The target is a putative phage-related integrase from Bacillota, possibly a single domain of it: MQIKNSTKLLLKYDVYARLLKDYLSLDEFNNLSPLTISSRRLTIVSFMNYLGDNGVASIYNCNQKNVTNYLISICNLASSTISGRTFILRHFFNYLYNASYIMYSGNEFYHFIHLMKLDG

The starting design is a 69-residue minibinder: ELEREFENIDWSNDSDFFELLTRLLRMLAFFDDDDLEDFDPDDDDDDYPYFREIISLLIRVLRAYAKAQ

Structure prediction before any mutation:
């Protein structure tokens, strides 16, 4: 009878643990519902696990191609899930820029993709 | 205009896919954080007529490219 709760997706790579905690501790999260916070956590952990699974050993090594390939890797999920994860990642990258982890904001992140993929 | 470009794209050509994807992501970058899915279900889509179109097209582009692989 007990409904099995989805266990929280576990972060597989300890290198991202502090960053995850710092992001989820932002003051703007104080007014969000637990469901919204859980959804944002799920997305960021999913992305961090994707990075680690693909050999990205540090957020400082993350590039825009990693994000594009992540979006491709989830393209079979529900449309609302894909849409939501895209915006959560934009918000996360704005945070990374403001916290000096990357040189690009979330808005400039898309501009960076254009500059970096000229090898095709 | 975007729907016409989607219909004409060659999904076997990686450059065409990445070019269109980049343009869609840039269009999303023009929206403020208030335009992000903070999930206002009462939001009338007249205020953001292109936002939903861009999101829908982004998802279709991702799926079309993945299917062509």
């Amino acid at each position: 009878m007990q409904i099995k709760n989805s266990t929280k997706l576990l972060l597989k790579y300890d290198v991202y643990a502090r960053l995850l905690k710092d992001y989820l501790s932002l003051d703007e999260f104080n007014n969000l519902s637990p469901l919204t916070i859980s959804s944002r956590r799920l997305t960021i952990v999913s992305f961090m696990n994707y990075l680690g699974d693909n050999g990205v050993a540090s957020i400082y090594n993350c590039n825009q191609k990693n994000v594009t390939n992540y979006l491709i890797s989830i393209c079979n999920l529900a449309s609302s899930t894909i849409s939501g994860r895209t915006f959560i990642l934009r918000h996360f990258f704005n945070y990374l820029y403001n916290a000096s982890y990357i040189m690009y904001s979330g808005n400039e992140f898309y501009h960076f993709i254009h500059l970096m993929k000229l090898d095709g | 205009e975007l729907e016409r470009e989607f219909e004409n794209i060659d999904w076997s050509n990686d450059s065409d896919f990445f070019e269109l994807l980049t343009r869609l992501l840039r269009m999303l970058a023009f929206f403020d954080d208030d335009d992000l899915e903070d999930f206002d279900p009462d939001d009338d889509d007249d205020d953001y007529p292109y936002f939903r179109e861009i999101i829908s097209l982004l998802i279709r582009v991702l799926r079309a490219y993945a299917k062509a692989q």

The site is a mostly helical surface of the target. Binder helices 2 and 4 cover its Thr68, Leu71 and Ile72, helix 4 continues past Cys75 and Leu77 to Ser79 and Ile82, and helices 2 to 4 meet around Phe87 and Arg90. All structures and outcomes here are computed predictions, not laboratory measurements. Changes are always to the binder, and each round builds on the running best.

## Round 1

Leu21 in helix 2 rests on the target's Thr68, and Arg26 grazes His111. Arg63 in helix 4 hydrogen-bonds to the target backbone at Cys75 and Leu77. How do L21H, R26D and R63L fare?

They are disfavored by the calculation, which no longer places the binder reliably. Leucine cannot make Arg63's side-chain hydrogen bonds, but any of the three changes could be responsible.

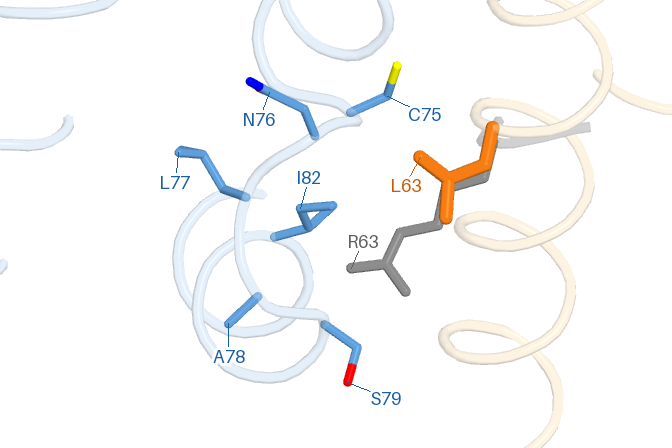
R63L near the target's Cys75 and Leu77, with the old side chain gray, the new one orange and target residues blue. These views use one predicted model apiece and draw its polar contacts as dashes; the discussion ignores those that don't recur across predictions.

## Round 2

Thr22 has no consistent target contact, loop residue Phe31 brushes the target's Arg90, and Arg63 holds the Cys75 and Leu77 backbone. What follows from T22A, F31I and R63E?

The set is disfavored, and the binder's position becomes uncertain. Glutamate may suit this loop poorly, since it cannot donate hydrogen bonds to backbone carbonyls.

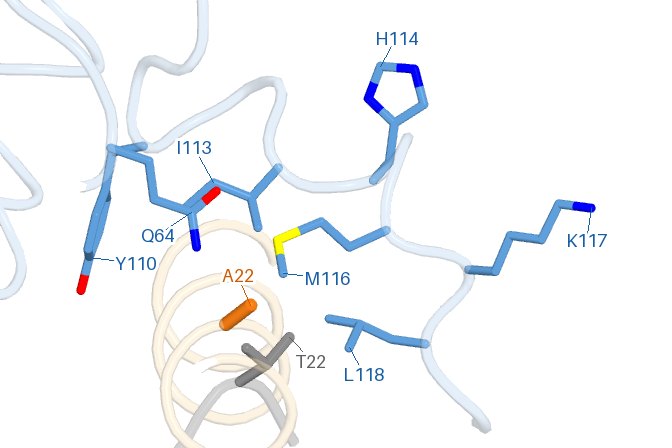
T22A with the target's Gln64, Ile113 and Met116.

## Round 3

Phe17 in helix 2 lies against the target's Ile72, and Arg63 bonds to the neighboring loop. What about F17R with R63V?

The calculation disfavors the pair and finds no dependable arrangement. A charge beside nonpolar Ile72, the loss of a hydrogen-bond donor, or both could explain it.

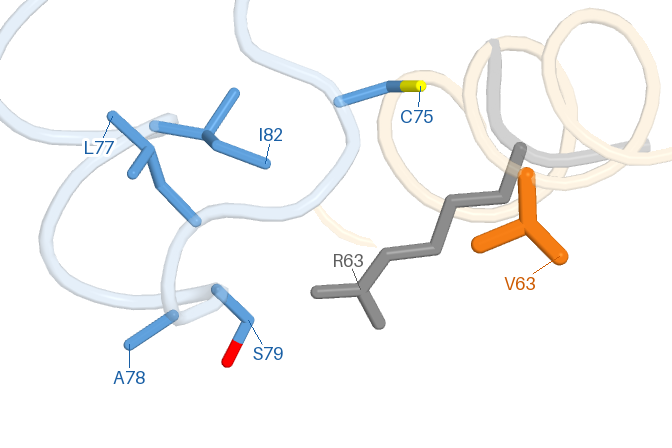
R63V beside the target's Cys75 and Leu77.

## Round 4

In helix 2, Phe18 sits on the target's Thr68 and Arg26 skims His111. How are F18Y and R26A received?

They are favored and become the running best. Tyr18 keeps Thr68 and adds a hydrogen bond to Asn69, while Ala26 lightly touches Tyr110 and His114. The binder's Glu37 and Asp40 also gain contact with Ile88 and Ser80, respectively. The new hydroxyl plausibly helps, though neither change is tested alone.

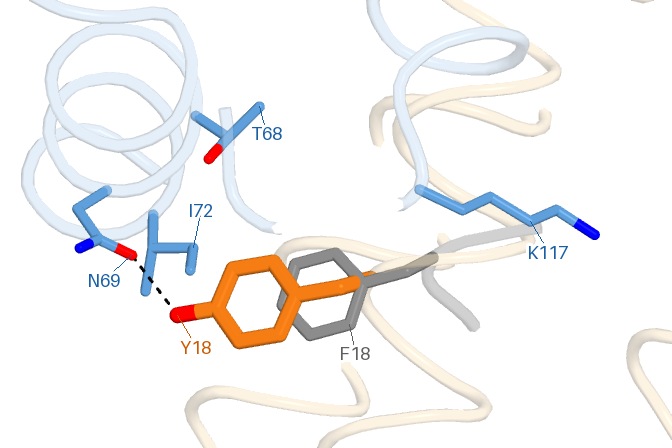
F18Y with the target's Thr68 and Asn69.

## Round 5

Loop residue Asp32 grazes the target's Arg90 and Asn107, and Ile59 in helix 4 nestles against Ser79 and Ile82. What do D32P and I59V do?

This combination is disfavored. Pro32 still brushes Arg90 and Val59 keeps its partners, but the binder's Glu37, Asp40 and Pro41 lose contact with Ile88, Ser80 and Ser79, respectively. A stiffer loop or a smaller side chain may disturb the fit.

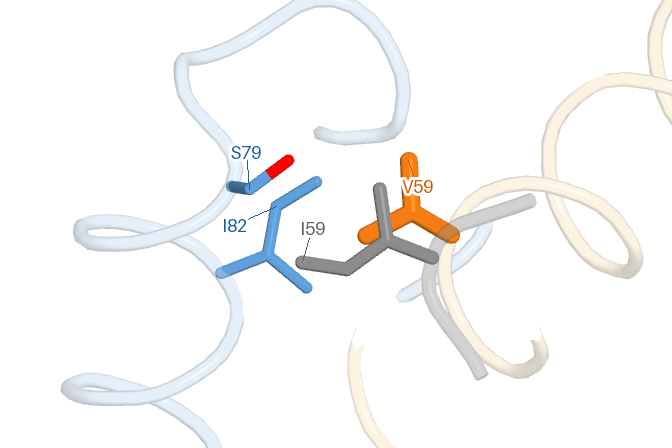
I59V against the target's Ser79 and Ile82.

## Round 6

Ala29 in helix 2 meets the target's Tyr110, Asp32 skims Arg90 and Asn107, and loop residue Pro41 lies across Ser79, Ser80 and Ser83. How do A29L, D32H and P41Q compare?

The calculation strongly disfavors them, leaving the binder's placement unresolved. Leucine may crowd position 29, or the loop may need proline's rigidity.

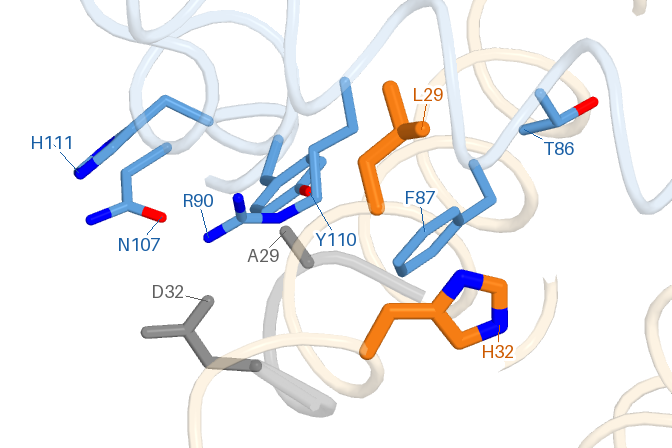
A29L and D32H near the target's Arg90, Asn107 and Tyr110.

## Round 7

Leu21 contacts the target's Thr68, Phe30 has no regular partner, and Ile59 touches Ser79 and Ile82. What comes of L21M, F30R and I59R?

They are heavily disfavored. Met21 keeps Thr68, Arg30 finds no partner, and Arg59 adds a hydrogen bond to the Leu77 backbone. However, the binder shifts, and its Glu37 loses a salt bridge to the target's Arg40. The long arginine at 59 may gain its bond at the expense of the wider fit.

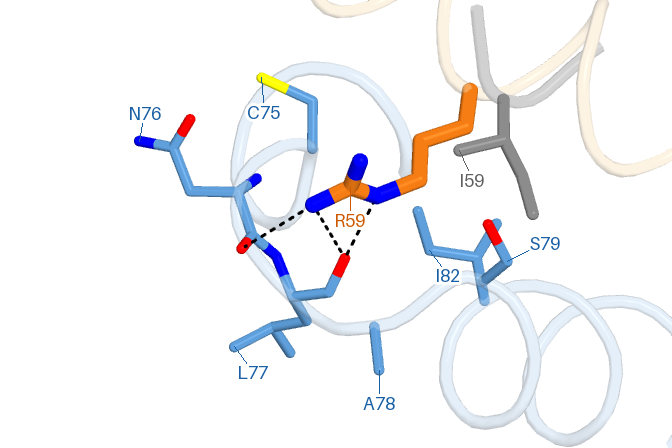
I59R among the target's Leu77, Ser79 and Ile82.

## Round 8

Leu21 leans on the target's Thr68. In the loops, Asp33 grazes Arg90 and Asp46 makes no lasting contact. Where do L21I, D33E and D46P lead?

The calculation favors them, and all three are carried forward. Ile21 keeps Thr68, Glu33 reaches His91, and Pro46 stays off the target. Along helix 2, Phe17, Tyr18 and Thr22 gain contact with Thr68, Asn69 and Gln64, respectively. The helix may sit more snugly, but the credit cannot be divided.

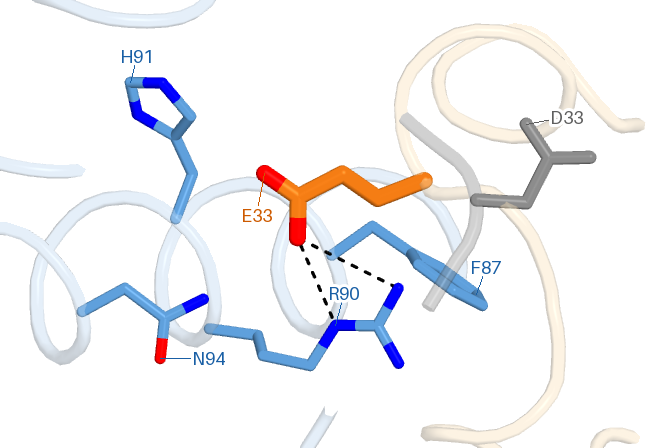
D33E near the target's Arg90 and His91.

## Round 9

Ile59 fits against the target's Ser79 and Ile82. What does I59V do alone?

It is strongly disfavored. Val59 has the same partners, yet the binder's Thr22 loses Gln64 and Glu37 loses its packing against Arg40. Isoleucine's extra carbon probably helps seat the whole binder.

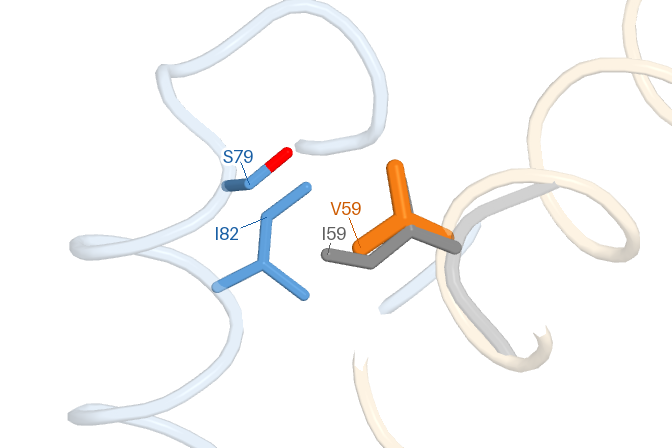
I59V beside the target's Ser79 and Ile82.

## Round 10

Ile21 touches the target's Thr68, loop residue Phe39 skims Ser80 and Ser83, and Leu62 in helix 4 covers Leu71 and Ile72. How do I21L, F39L and L62W fare?

They are sharply disfavored, and no trustworthy complex emerges. Leu21 was compatible with the earlier modelled complexes, so bulky Trp62 or the loss of Phe39's ring is the likelier cause.

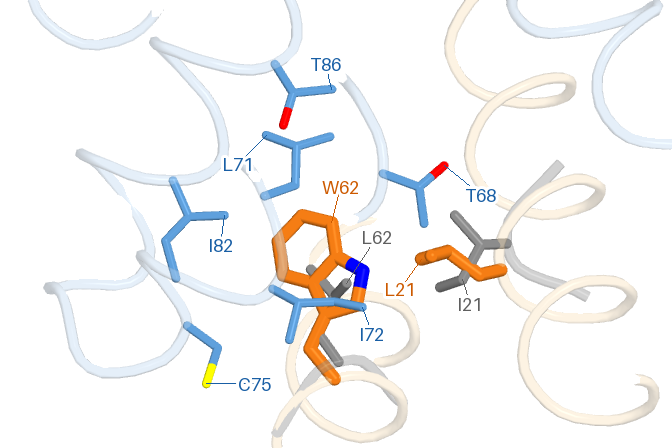
L62W and I21L around the target's Thr68, Leu71 and Ile72.

## Round 11

In helix 4, Leu62 meets the target's Leu71 and Ile72, Tyr65 rests on Ile72, and Ala66 brushes Ile72 and Cys75. What happens with L62I, Y65L and A66L?

The calculation strongly disfavors the trio and cannot settle on a placement. All the new residues are hydrophobic, which suggests that shape matters on this nonpolar patch.

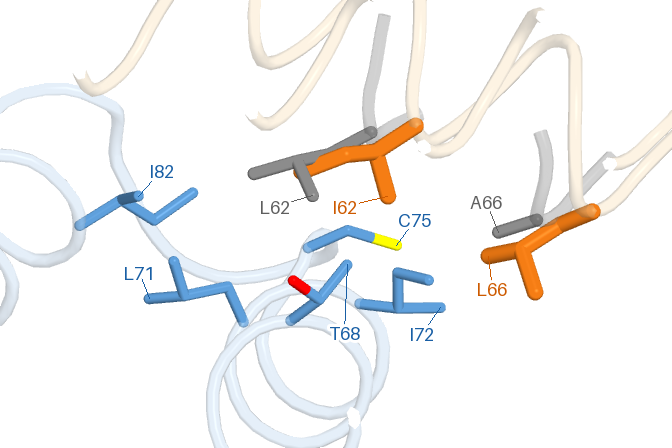
L62I and A66L facing the target's Leu71, Ile72 and Cys75.

## Round 12

Phe51 in helix 4 lies against the target's Phe87. What is the effect of F51Y?

It is favored and joins the running best. Tyr51 only lightly touches Ser83 and Phe87, so the contacts do not explain the gain.

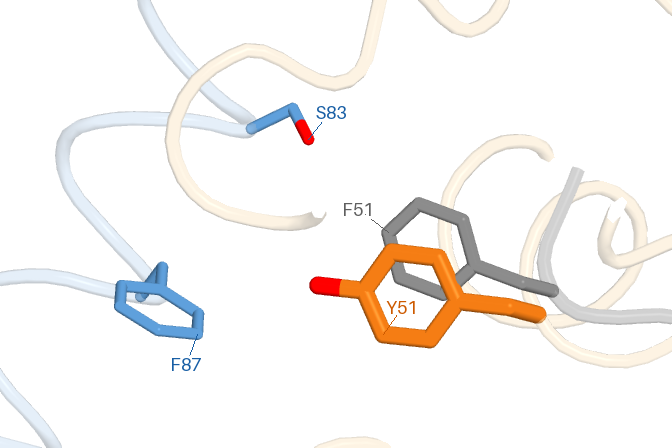
F51Y with the target's Ser83 and Phe87.

## Round 13

Phe30 now rests on the target's Met116, Glu33 grazes Phe87, and Arg63 bonds to the Cys75 and Leu77 backbone. What about F30N, E33Q and R63Q?

These changes are heavily disfavored. Asn30 gives up Met116 and just brushes Arg90, Gln33 hydrogen-bonds to Asn94, and Gln63 holds Cys75 but not Leu77. The binder's Glu37 and Asp40 lose packing too. The new bond apparently cannot offset these losses.

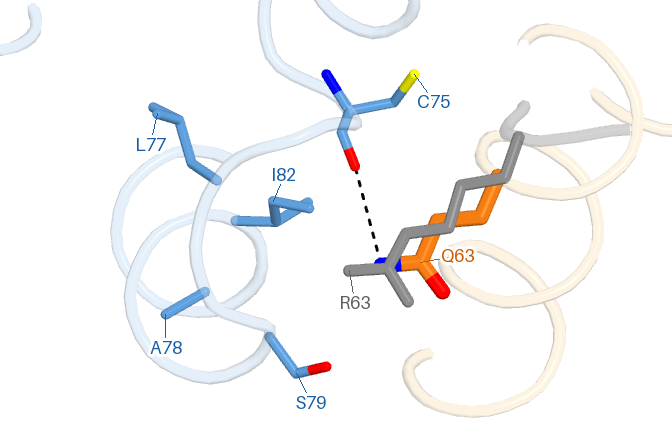
R63Q near the target's Cys75 and Leu77.

## Round 14

Phe30 contacts the target's Met116, Leu36 in helix 3 sits on Phe87, and Ile55 in helix 4 meets Ser83. How do F30E, L36V and I55E compare?

The calculation disfavors them. Glu30 leaves Met116, Val36 keeps Phe87, and Glu55 only skims Ser83. The binder's Glu33 gains Phe87 and Arg90, but Glu37 and Asp40 lose packing. Trading nonpolar side chains for acids is a likely cost.

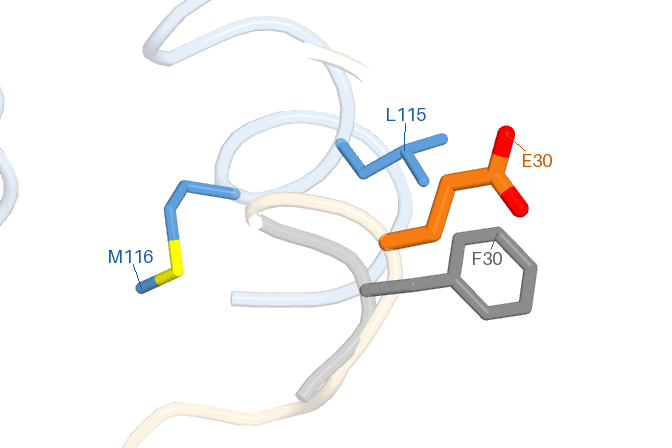
F30E near the target's Leu115 and Met116.

## Round 15

Leu36 touches the target's Phe87, and Ile59 touches Ser79 and Ile82. What results from L36V with I59V?

The pair is strongly disfavored. Both valines keep their partners, and Tyr51 gains a hydrogen bond to Ser83, but Glu33 replaces Glu37 in the salt bridge to the target's Arg40. I59V was costly alone, so the role of L36V is unclear.

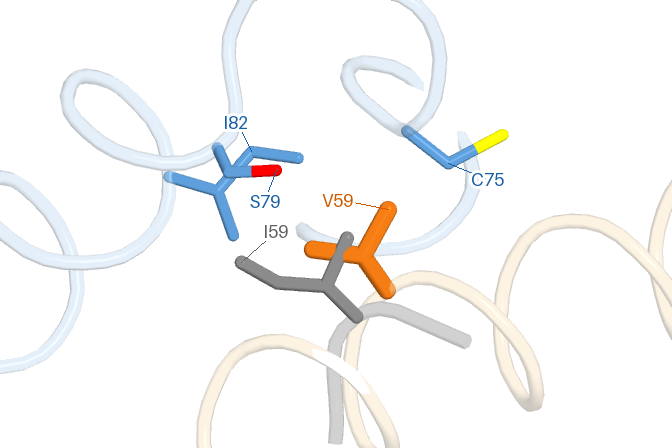
I59V with the target's Cys75, Ser79 and Ile82.

## Round 16

Thr22 brushes the target's Gln64, Phe30 lies on Met116, and Ile55 meets Ser83. Where do T22N, F30E and I55E lead?

They are sharply disfavored by the calculation. Asn22 grazes Gln64 and Thr68, Glu30 has no steady partner, and Glu55 hydrogen-bonds to Ser83. The binder's Glu37 loses Arg40 and Phe87, perhaps because the new acids unsettle the fit.

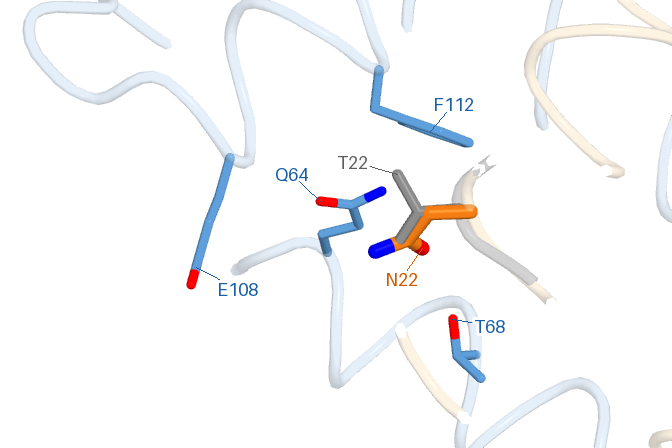
T22N near the target's Gln64 and Thr68.

## Round 17

Ile55 rests against the target's Ser83. What does I55E do by itself?

The calculation strongly disfavors it. Glu55 touches and hydrogen-bonds to Ser83, but Glu37 again loses Phe87 and its Arg40 salt bridge. Holding a charge here probably costs more than the bond returns, which may also explain rounds 14 and 16.

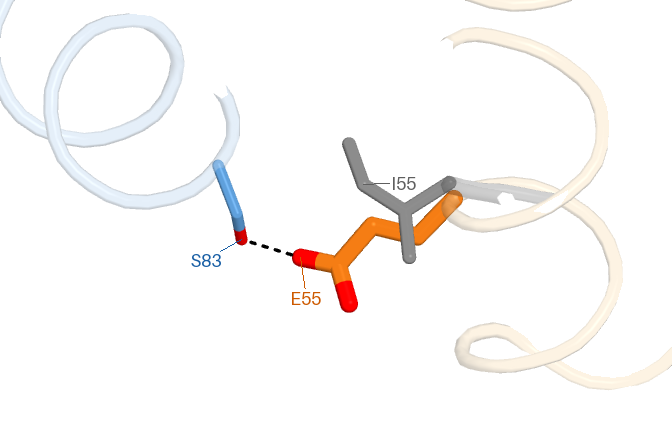
I55E beside the target's Ser83.

## What the predictions favor

The overall best comes from round 12 and carries F18Y, L21I, R26A, D33E, D46P and F51Y. It is strongly favored over the start, and its interface is predicted with confidence.

Its sequence is: ELEREFENIDWSNDSDFYELITRLLAMLAFFDEDDLEDFDPDDDDPDYPYYREIISLLIRVLRAYAKAQ

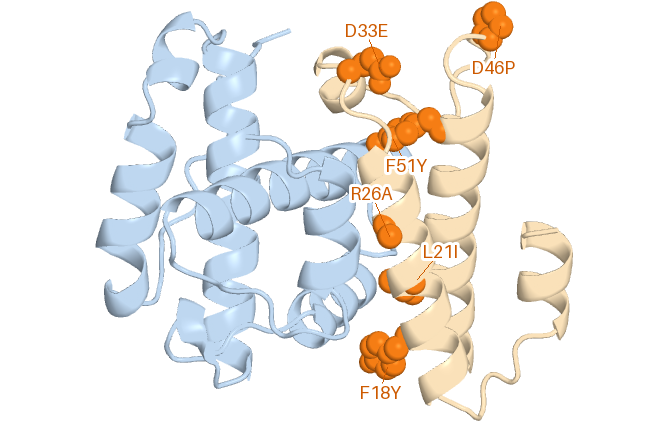
The final complex, with the target pale blue, the binder pale orange and side chains that differ from the start as orange spheres.

The predictions favor well-fitted nonpolar and aromatic side chains over the target's Thr68, Leu71 and Ile72, supplied by Phe17, Tyr18, Ile21, Leu25, Leu62 and Tyr65. Tyr18 also hydrogen-bonds to Asn69. In the favored design, the binder's Phe30 covers Met116, Leu36 covers Phe87, and Pro41 meets Ser79 and Ser83.

Single changes give the clearest guidance: isoleucine over valine at 59, against the target's Ser79 and Ile82; isoleucine over glutamate at 55, against Ser83; and tyrosine over phenylalanine at 51.

The favored polar anchors are the binder's Glu37, salt-bridged to Arg40, and Arg63, bonded to the Cys75 and Leu77 backbone. Every design replacing Arg63 is disfavored, though each carries other changes too.

The predictions argue against shrinking position 59, putting charges on nonpolar contact positions, reshaping the patch around position 62, and gaining a local hydrogen bond at the cost of Glu37's contacts.